# Fitting an antibody to the charged face of a nucleotidyltransferase

A surface that mixes charges with hydrophobic groups poses a chemical problem: a binder has to cover the greasy parts without burying an unpaired charge or bringing like charges together. This site, on a nucleotidyltransferase from Actinomycetes, presented such a mixture across its strands and adjoining loops. The binder was an antibody Fv. All structures and binding effects described here, however believable, were computed rather than measured.

Target sequence (possibly one domain of the protein): MPQIIDAPVDVELTSDGDPRAFVWNRFEHTVIGQPQAVFKRTRWWENAGSPTRIDTELWRLDASRGGEEQRRYDLRRGADGTWTLALDWG

Starting antibody: VH: EVQLVQSGAEVKKPGSSVKVSCKASGGTFSRDAISWVRQAPGQGLEWMGGINLFLGRTNYAQKFQGRVTITADESTSTAYMELSSLRSEDTAVYYCARLDVQSEIPEYSWGQGTLVTVSS VL: NFMLTQPHSVSESPGKTVTISCTRSSGSIELIVIYWYQQRPGSAPTTVIYRDDQRPSGVPDRFSGSIDSSSNSASLTISGLKTEDEADYYCQSRDISRSVTVFGGGTKLTVL

A model of the two together, with the target as the first chain:
Amino acid sequence: MPQIIDAPVDVELTSDGDPRAFVWNRFEHTVIGQPQAVFKRTRWWENAGSPTRIDTELWRLDASRGGEEQRRYDLRRGADGTWTLALDWG
Amino acid sequence: EVQLVQSGAEVKKPGSSVKVSCKASGGTFSRDAISWVRQAPGQGLEWMGGINLFLGRTNYAQKFQGRVTITADESTSTAYMELSSLRSEDTAVYYCARLDVQSEIPEYSWGQGTLVTVSS
Amino acid sequence: NFMLTQPHSVSESPGKTVTISCTRSSGSIELIVIYWYQQRPGSAPTTVIYRDDQRPSGVPDRFSGSIDSSSNSASLTISGLKTEDEADYYCQSRDISRSVTVFGGGTKLTVL
């Protein structure tokens, strides 16, 4: 059963804006494999004829804090650009 | 146990460049993050930048952006730091420090340091 | 970016206890992980505390670390002070959002 965390976290991003690492519960967690954007901000200049705006992002990803164990998490980016660790899927 | 051996001391003139090497032995180099930290005489530790070989990324401290280049050669397990446009203020001991990105105990192993002296 | 601020120097007598502070300038200390290094003269640094309060193998238990959210700081505490503890001490963390490493300015510990 997924656990709701809803705690602020700092997130390291790739040059493409994908999450790559975050700090939670005193550990740095490294993203393993390709994170999946559930929904992501649309750059308006790339879609000038489509004014649809997404001002939040939700990412689902696997991460490890070291060793062989990894867990699945949801990270959310709010409209103000701050990140939240939303869910720990296990 | 991972050991880091750095290249020898260098004396340089202002305006030139220096390239310091850091050879890692032991461990798995492709999982390493290598940081470069310098220490001017009587001063504290100053992070210059680093390369994360596990993730294939290089990052630089803003102060050194444009003057420092960090590279690595996985075939020789060696990281390099090149600092250009040298000034006397760049006189320092330059350290490489290594971290296994996937270790449960994330602590640096440090090289012995390389003294770079910049004098006219 | 944030800075980590340490006192320039501290001194204390053998057998006593000393505490070295490390204050985060902006943002919460709770969002970062703190490491402590000892550097003896002429030597490379060595780790004495990782992940806020953990000791590596071989580090005496008289070395301890802590985090204080109310003062936005971390502390290194050395009890039963010995003359061999005379060294420079640095706190360090990462500003992960900017992919950079941050060192404190260092503290010279004198044991008199």

Residues are numbered sequentially along each chain, not by an antibody scheme, and those marked heavy or light belong to the antibody. Each candidate was made from, and compared with, the best design up to that point, called the reference.

Candidate 1. Light Ile96 to Leu changed a CDR-L3 residue that lay against target Asp10, Glu12, Ala21, Phe22, Val23 and Glu28. The mutation was predicted to boost binding, and this candidate became the reference. Leucine kept all those neighbors except Glu28. Since the two side chains are isomers, the gain probably came from shape, with a branch farther from the backbone fitting these strands better.

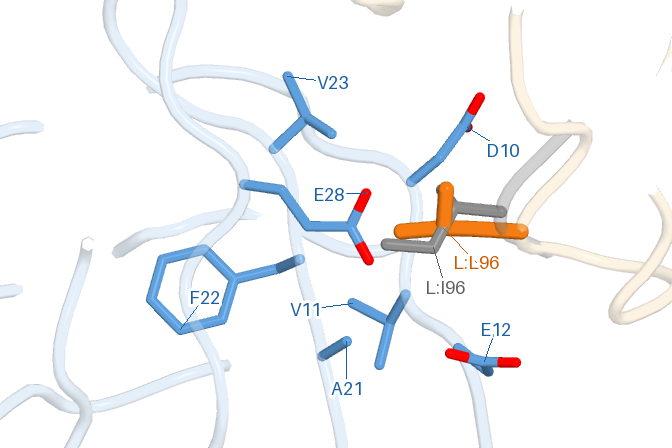
Light Ile96 to Leu, with the old side chain in gray, the new one in orange and target residues, including Asp10, Glu12 and Val23, in blue. The close-ups each come from a single predicted structure, whose polar contacts are dashed; the text counts only contacts that most of the models share.

Candidate 2. Light Arg51 to Ser was combined with light Leu96 to Gly. The arginine, in CDR-L2, had rested on target Arg26 and Phe27, and the leucine on the strand patch around target Val23. Together they were predicted to diminish binding sharply, and neither was kept. The antibody took up a different orientation, with the serine against target Ile5 and hydrogen bonded to its backbone, and the glycine grazing target Arg71. Removing two substantial side chains probably undermined the original fit, though their effects could not be separated.

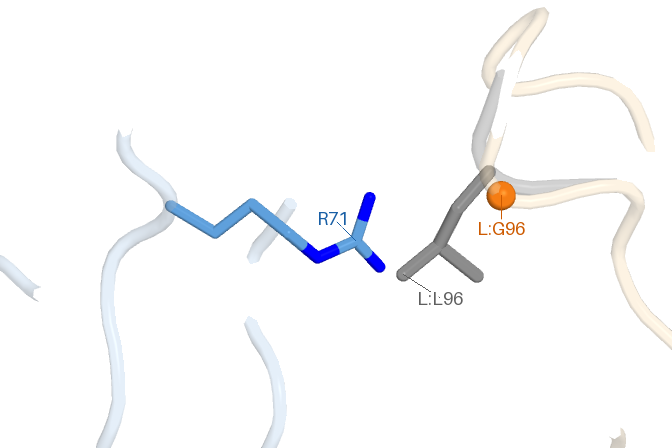
Light Leu96 to Gly near target Arg71, with the earlier antibody superimposed on the new pose.

Candidate 3. Heavy Arg57 to Asn altered a CDR-H2 residue that touched target Thr14 and Arg20, its positive charge close to that of the latter. This was expected to help, and the candidate took over as the reference. Asparagine still met Arg20, while heavy Val101 gained contact with target Thr30. Relief of repulsion between the arginines was the likely reason.

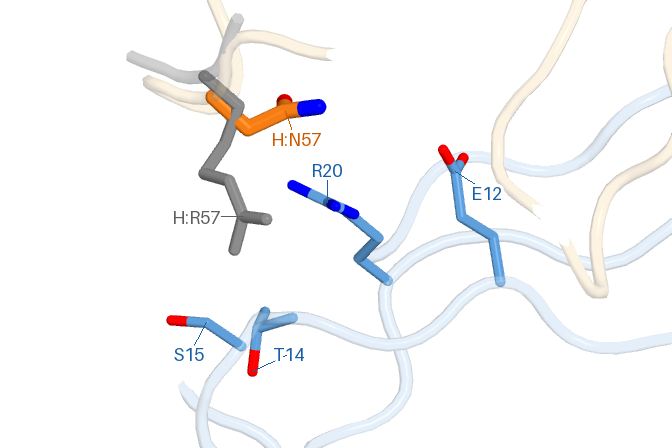
Heavy Arg57 to Asn beside target Thr14 and Arg20.

Candidate 4. Light Ser97 to Gly removed a CDR-L3 side chain at a position that only brushed target Val11. Predicted binding was essentially unchanged, and the reference stood. Glycine made the same marginal contact, suggesting that the serine contributed little.

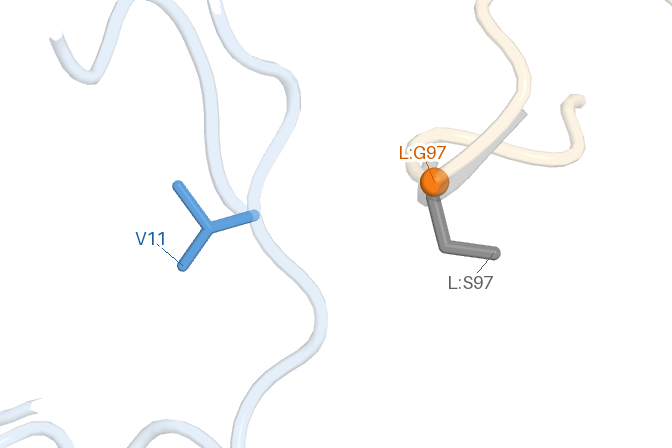
Light Ser97 to Gly next to target Val11.

Candidate 5. Light Arg51 to Phe and light Leu96 to Trp put aromatic rings where the antibody had met target Arg26 and Phe27 and the strand patch, respectively. The pair was expected to hurt badly and was dropped. No reliable arrangement of the complex emerged. Crowding by tryptophan or loss of the arginine's contacts could have been responsible, but neither was isolated.

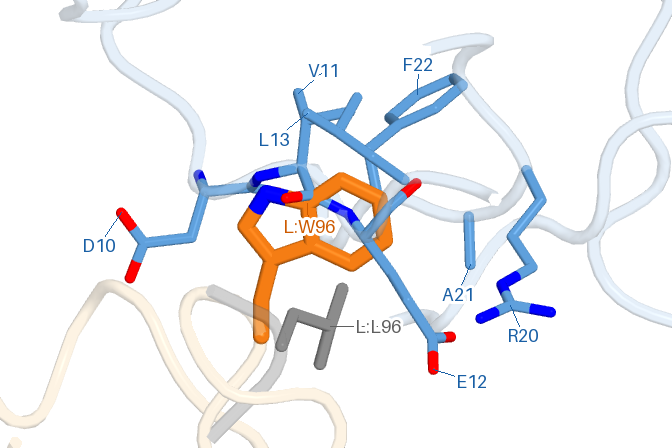
Light Leu96 to Trp, overlaid on the earlier design's pose near target Asp10, Glu12, Ala21 and Phe22.

Candidate 6. Light Val33 to Glu introduced a charge in CDR-L1, where valine nestled against target Val23, Arg26 and Phe27. It was predicted to diminish binding greatly, so valine stayed. The antibody could not be placed on the target with confidence. Although Arg26 offered an opposite charge, pressing a carboxylate against Val23 and Phe27 may have cost too much in lost hydration.

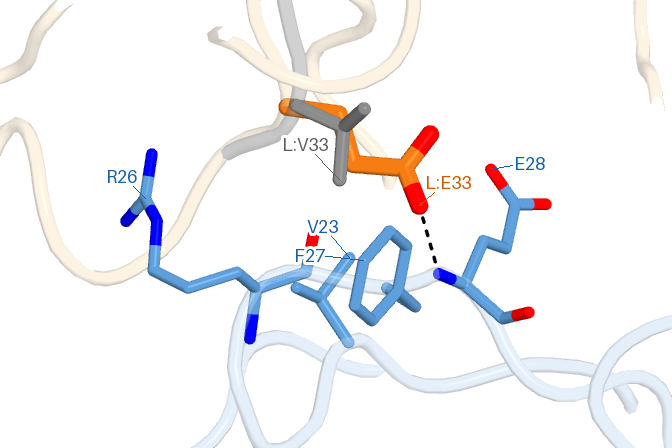
Light Val33 to Glu with target Val23, Arg26, Phe27 and Glu28.

Candidate 7. Heavy Leu55 to His came with heavy Asn57 to Phe, both in CDR-H2. The leucine had contacted target Arg20 and Thr30, and the asparagine Arg20. The combination was predicted to boost binding, and both mutations entered the reference. Both rings lay against Arg20, and the histidine traded the Thr30 contact for a hydrogen bond to the backbone of target Val31. Aromatic rings often pair well with arginine's flat, charged end, so this packing, the new bond or both may have contributed.

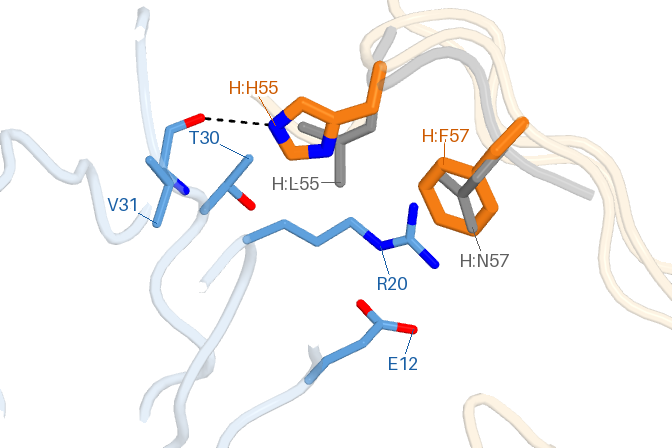
Heavy Leu55 to His and heavy Asn57 to Phe around target Arg20, Thr30 and Val31.

Candidate 8. Light Arg51 to Tyr replaced the side chain lying across target Arg26 and Phe27. The change was expected to hurt and was not retained. Tyrosine reached only Phe27, and light Val33 lost touch with target Val23. The rigid ring apparently could not span the surface that the flexible arginine had covered.

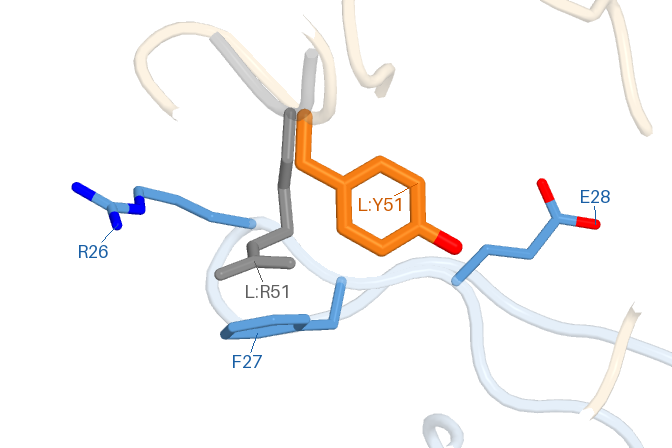
Light Arg51 to Tyr beside target Arg26, Phe27 and Glu28.

Candidate 9. Light Arg51 to Trp offered a larger ring to the same target pair, Arg26 and Phe27. Binding was predicted to diminish steeply, and arginine remained. Tryptophan touched target Phe27 and Arg65 but not Arg26, which instead formed a hydrogen bond with the backbone of light Ile29. That bond evidently did not make up for the lost contact or a possibly awkward fit.

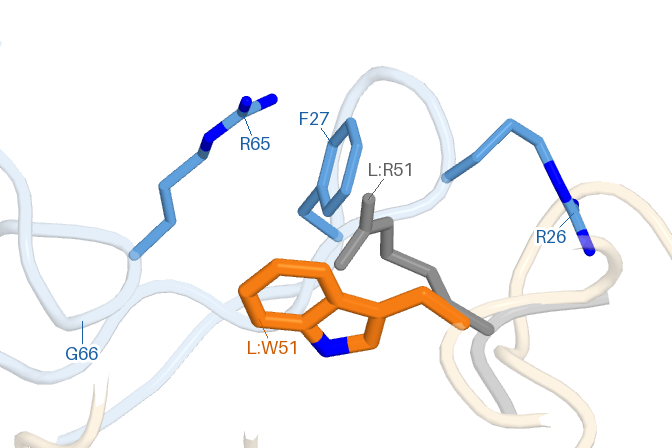
Light Arg51 to Trp among target Arg26, Phe27, Arg65 and Gly66.

Candidate 10. Heavy Ser103 to Leu enlarged a CDR-H3 residue that skimmed the target loop at Arg65, Gly66 and Gly67. Expected to hurt, it was set aside. Leucine merely grazed Gly66. Heavy Glu104 gained a main-chain hydrogen bond with Gly66 but also came near target Glu68, and light Leu96 picked up target Val11. An exposed hydrophobic group and repulsion between the glutamates may have outweighed the added contacts.

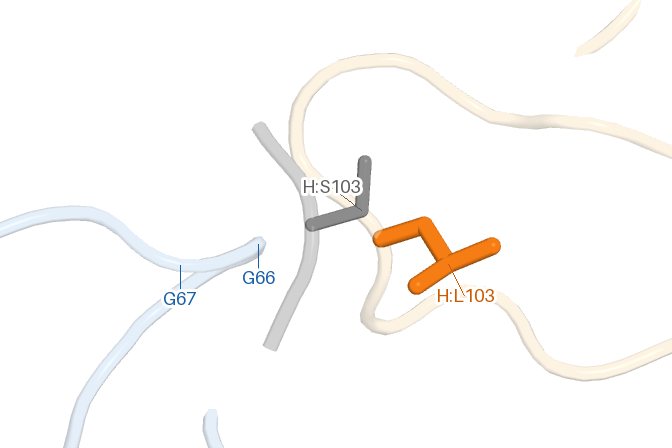
Heavy Ser103 to Leu near target Gly66 and Gly67.

Candidate 11. Light Arg51 to His put a shorter, mostly neutral side chain in place of the one contacting target Arg26 and Phe27. This was predicted to diminish binding, leaving the reference as it was. Histidine held only Phe27. Like tyrosine and tryptophan, it gave up Arg26, which suggested that arginine's packing there was useful despite the matching charges.

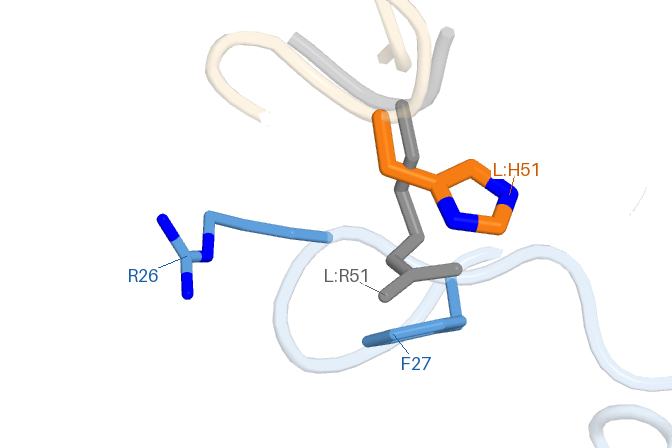
Light Arg51 to His with target Arg26 and Phe27.

Candidate 12. Light Leu96 to His placed a polar ring where leucine covered target Asp10, Glu12, Ala21, Phe22 and Val23. It was expected to hurt severely and was discarded. Histidine no longer reached Ala21 or Phe22. Heavy His55 also left target Arg20, heavy Gln102 lost its backbone bond to target Gly67, and light Arg94 lost its salt bridge to target Glu28. A new hydrogen bond from heavy Asn59 to Arg20 and contact between heavy Gln102 and Glu28 did not compensate. A poor local fit seemed to have disturbed both chains.

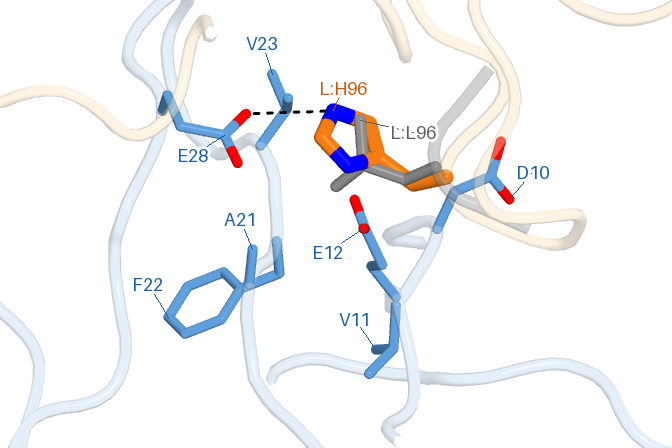
Light Leu96 to His with target Asp10, Glu12, Ala21, Phe22 and Val23.

Candidate 13. Light Leu96 to Val shortened the side chain on that same strand patch while keeping it hydrophobic. Predicted binding diminished, and leucine was kept. Valine added target Val11 but lost Ala21 and Phe22, and light Val33 parted from target Val23. Hydrophobicity without leucine's reach was apparently insufficient.

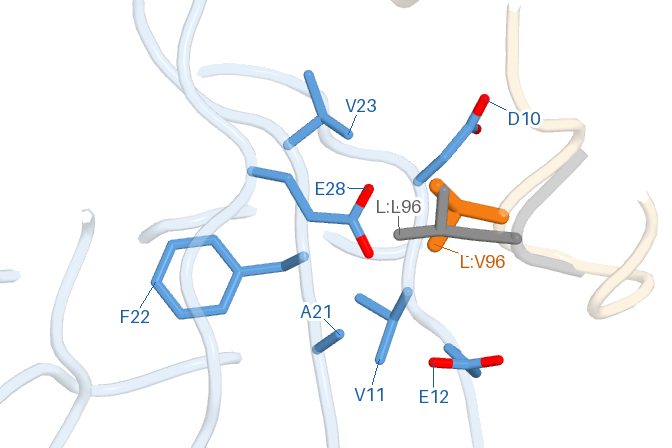
Light Leu96 to Val near target Val11, Ala21, Phe22 and Val23.

Candidate 14. Light Ser99 to Thr added a methyl group to a CDR-L3 residue that touched and hydrogen bonded to target Glu12. The predicted effect was about neutral, so serine stayed. Threonine preserved the contact without the bond, implying that the bond was worth little or that packing offset its loss.

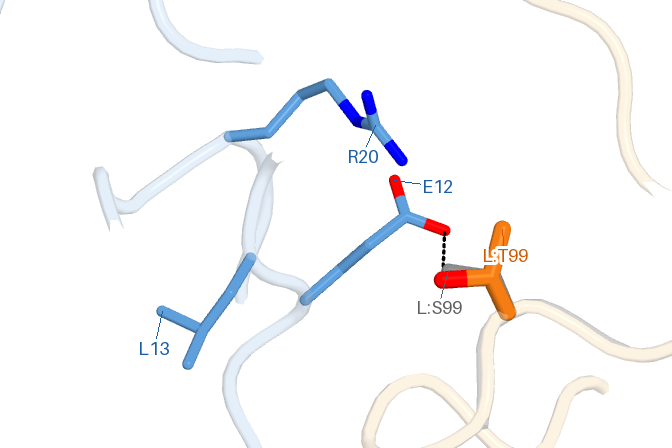
Light Ser99 to Thr beside target Glu12, Leu13 and Arg20.

Candidate 15. Light Leu96 to Thr brought a small polar residue to leucine's place on target Asp10, Glu12, Ala21, Phe22 and Val23. The mutation was expected to hurt greatly and was rejected. Threonine missed Ala21 and Phe22, and light Val33 lost Val23. Target Gly67 also lost its backbone bond with heavy Gln102 and its contact with heavy Glu104. Because the similarly shaped valine had cost less, the hydroxyl probably added a penalty to that of short reach.

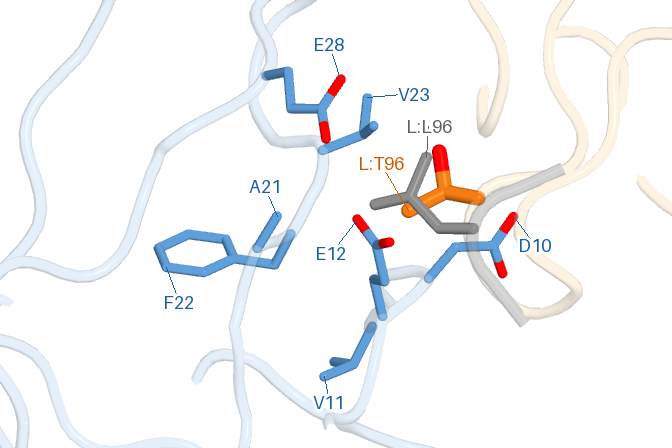
Light Leu96 to Thr among target Asp10, Glu12, Ala21, Phe22 and Val23.

The best design overall was candidate 7, carrying light Ile96 to Leu, heavy Leu55 to His and heavy Arg57 to Phe, the last by way of asparagine. It was predicted to bind far better than the starting antibody, and its interface was modelled with confidence.

Final antibody: VH: EVQLVQSGAEVKKPGSSVKVSCKASGGTFSRDAISWVRQAPGQGLEWMGGINLFHGFTNYAQKFQGRVTITADESTSTAYMELSSLRSEDTAVYYCARLDVQSEIPEYSWGQGTLVTVSS VL: NFMLTQPHSVSESPGKTVTISCTRSSGSIELIVIYWYQQRPGSAPTTVIYRDDQRPSGVPDRFSGSIDSSSNSASLTISGLKTEDEADYYCQSRDLSRSVTVFGGGTKLTVL

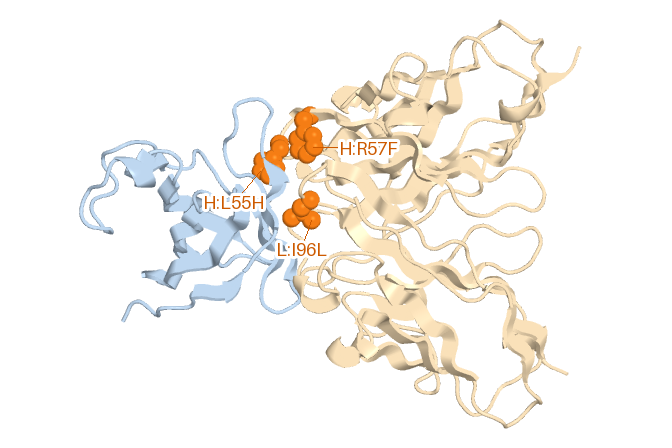
The whole final complex, with the target in pale blue, the antibody in pale orange and side chains that differ from the start as orange spheres.

On the light chain, the predictions favored leucine at position 96, hydrophobic and long enough to reach target Ala21 and Phe22. They also favored valine over glutamate at light position 33, and arginine over ring-bearing residues at light position 51, where it spanned target Arg26 and Phe27. On the heavy chain, they favored an uncharged residue at position 57 facing target Arg20, with His55 and Phe57 the best pairing tried.

The modelled interface also included salt bridges from light Asp52 to target Arg26 and from light Arg94 to target Glu12 and Glu28. Heavy Phe54 lay on target Thr30 and Ile32, and heavy Gln102 and Glu104 met target Gly67, though none of these antibody residues was varied. Light positions 97 and 99 tolerated small changes. The predictions argued against positive charge at heavy 57, hydrophobic bulk at heavy 103, negative charge at light 33, aromatic rings at light 51, and short or polar side chains at light 96.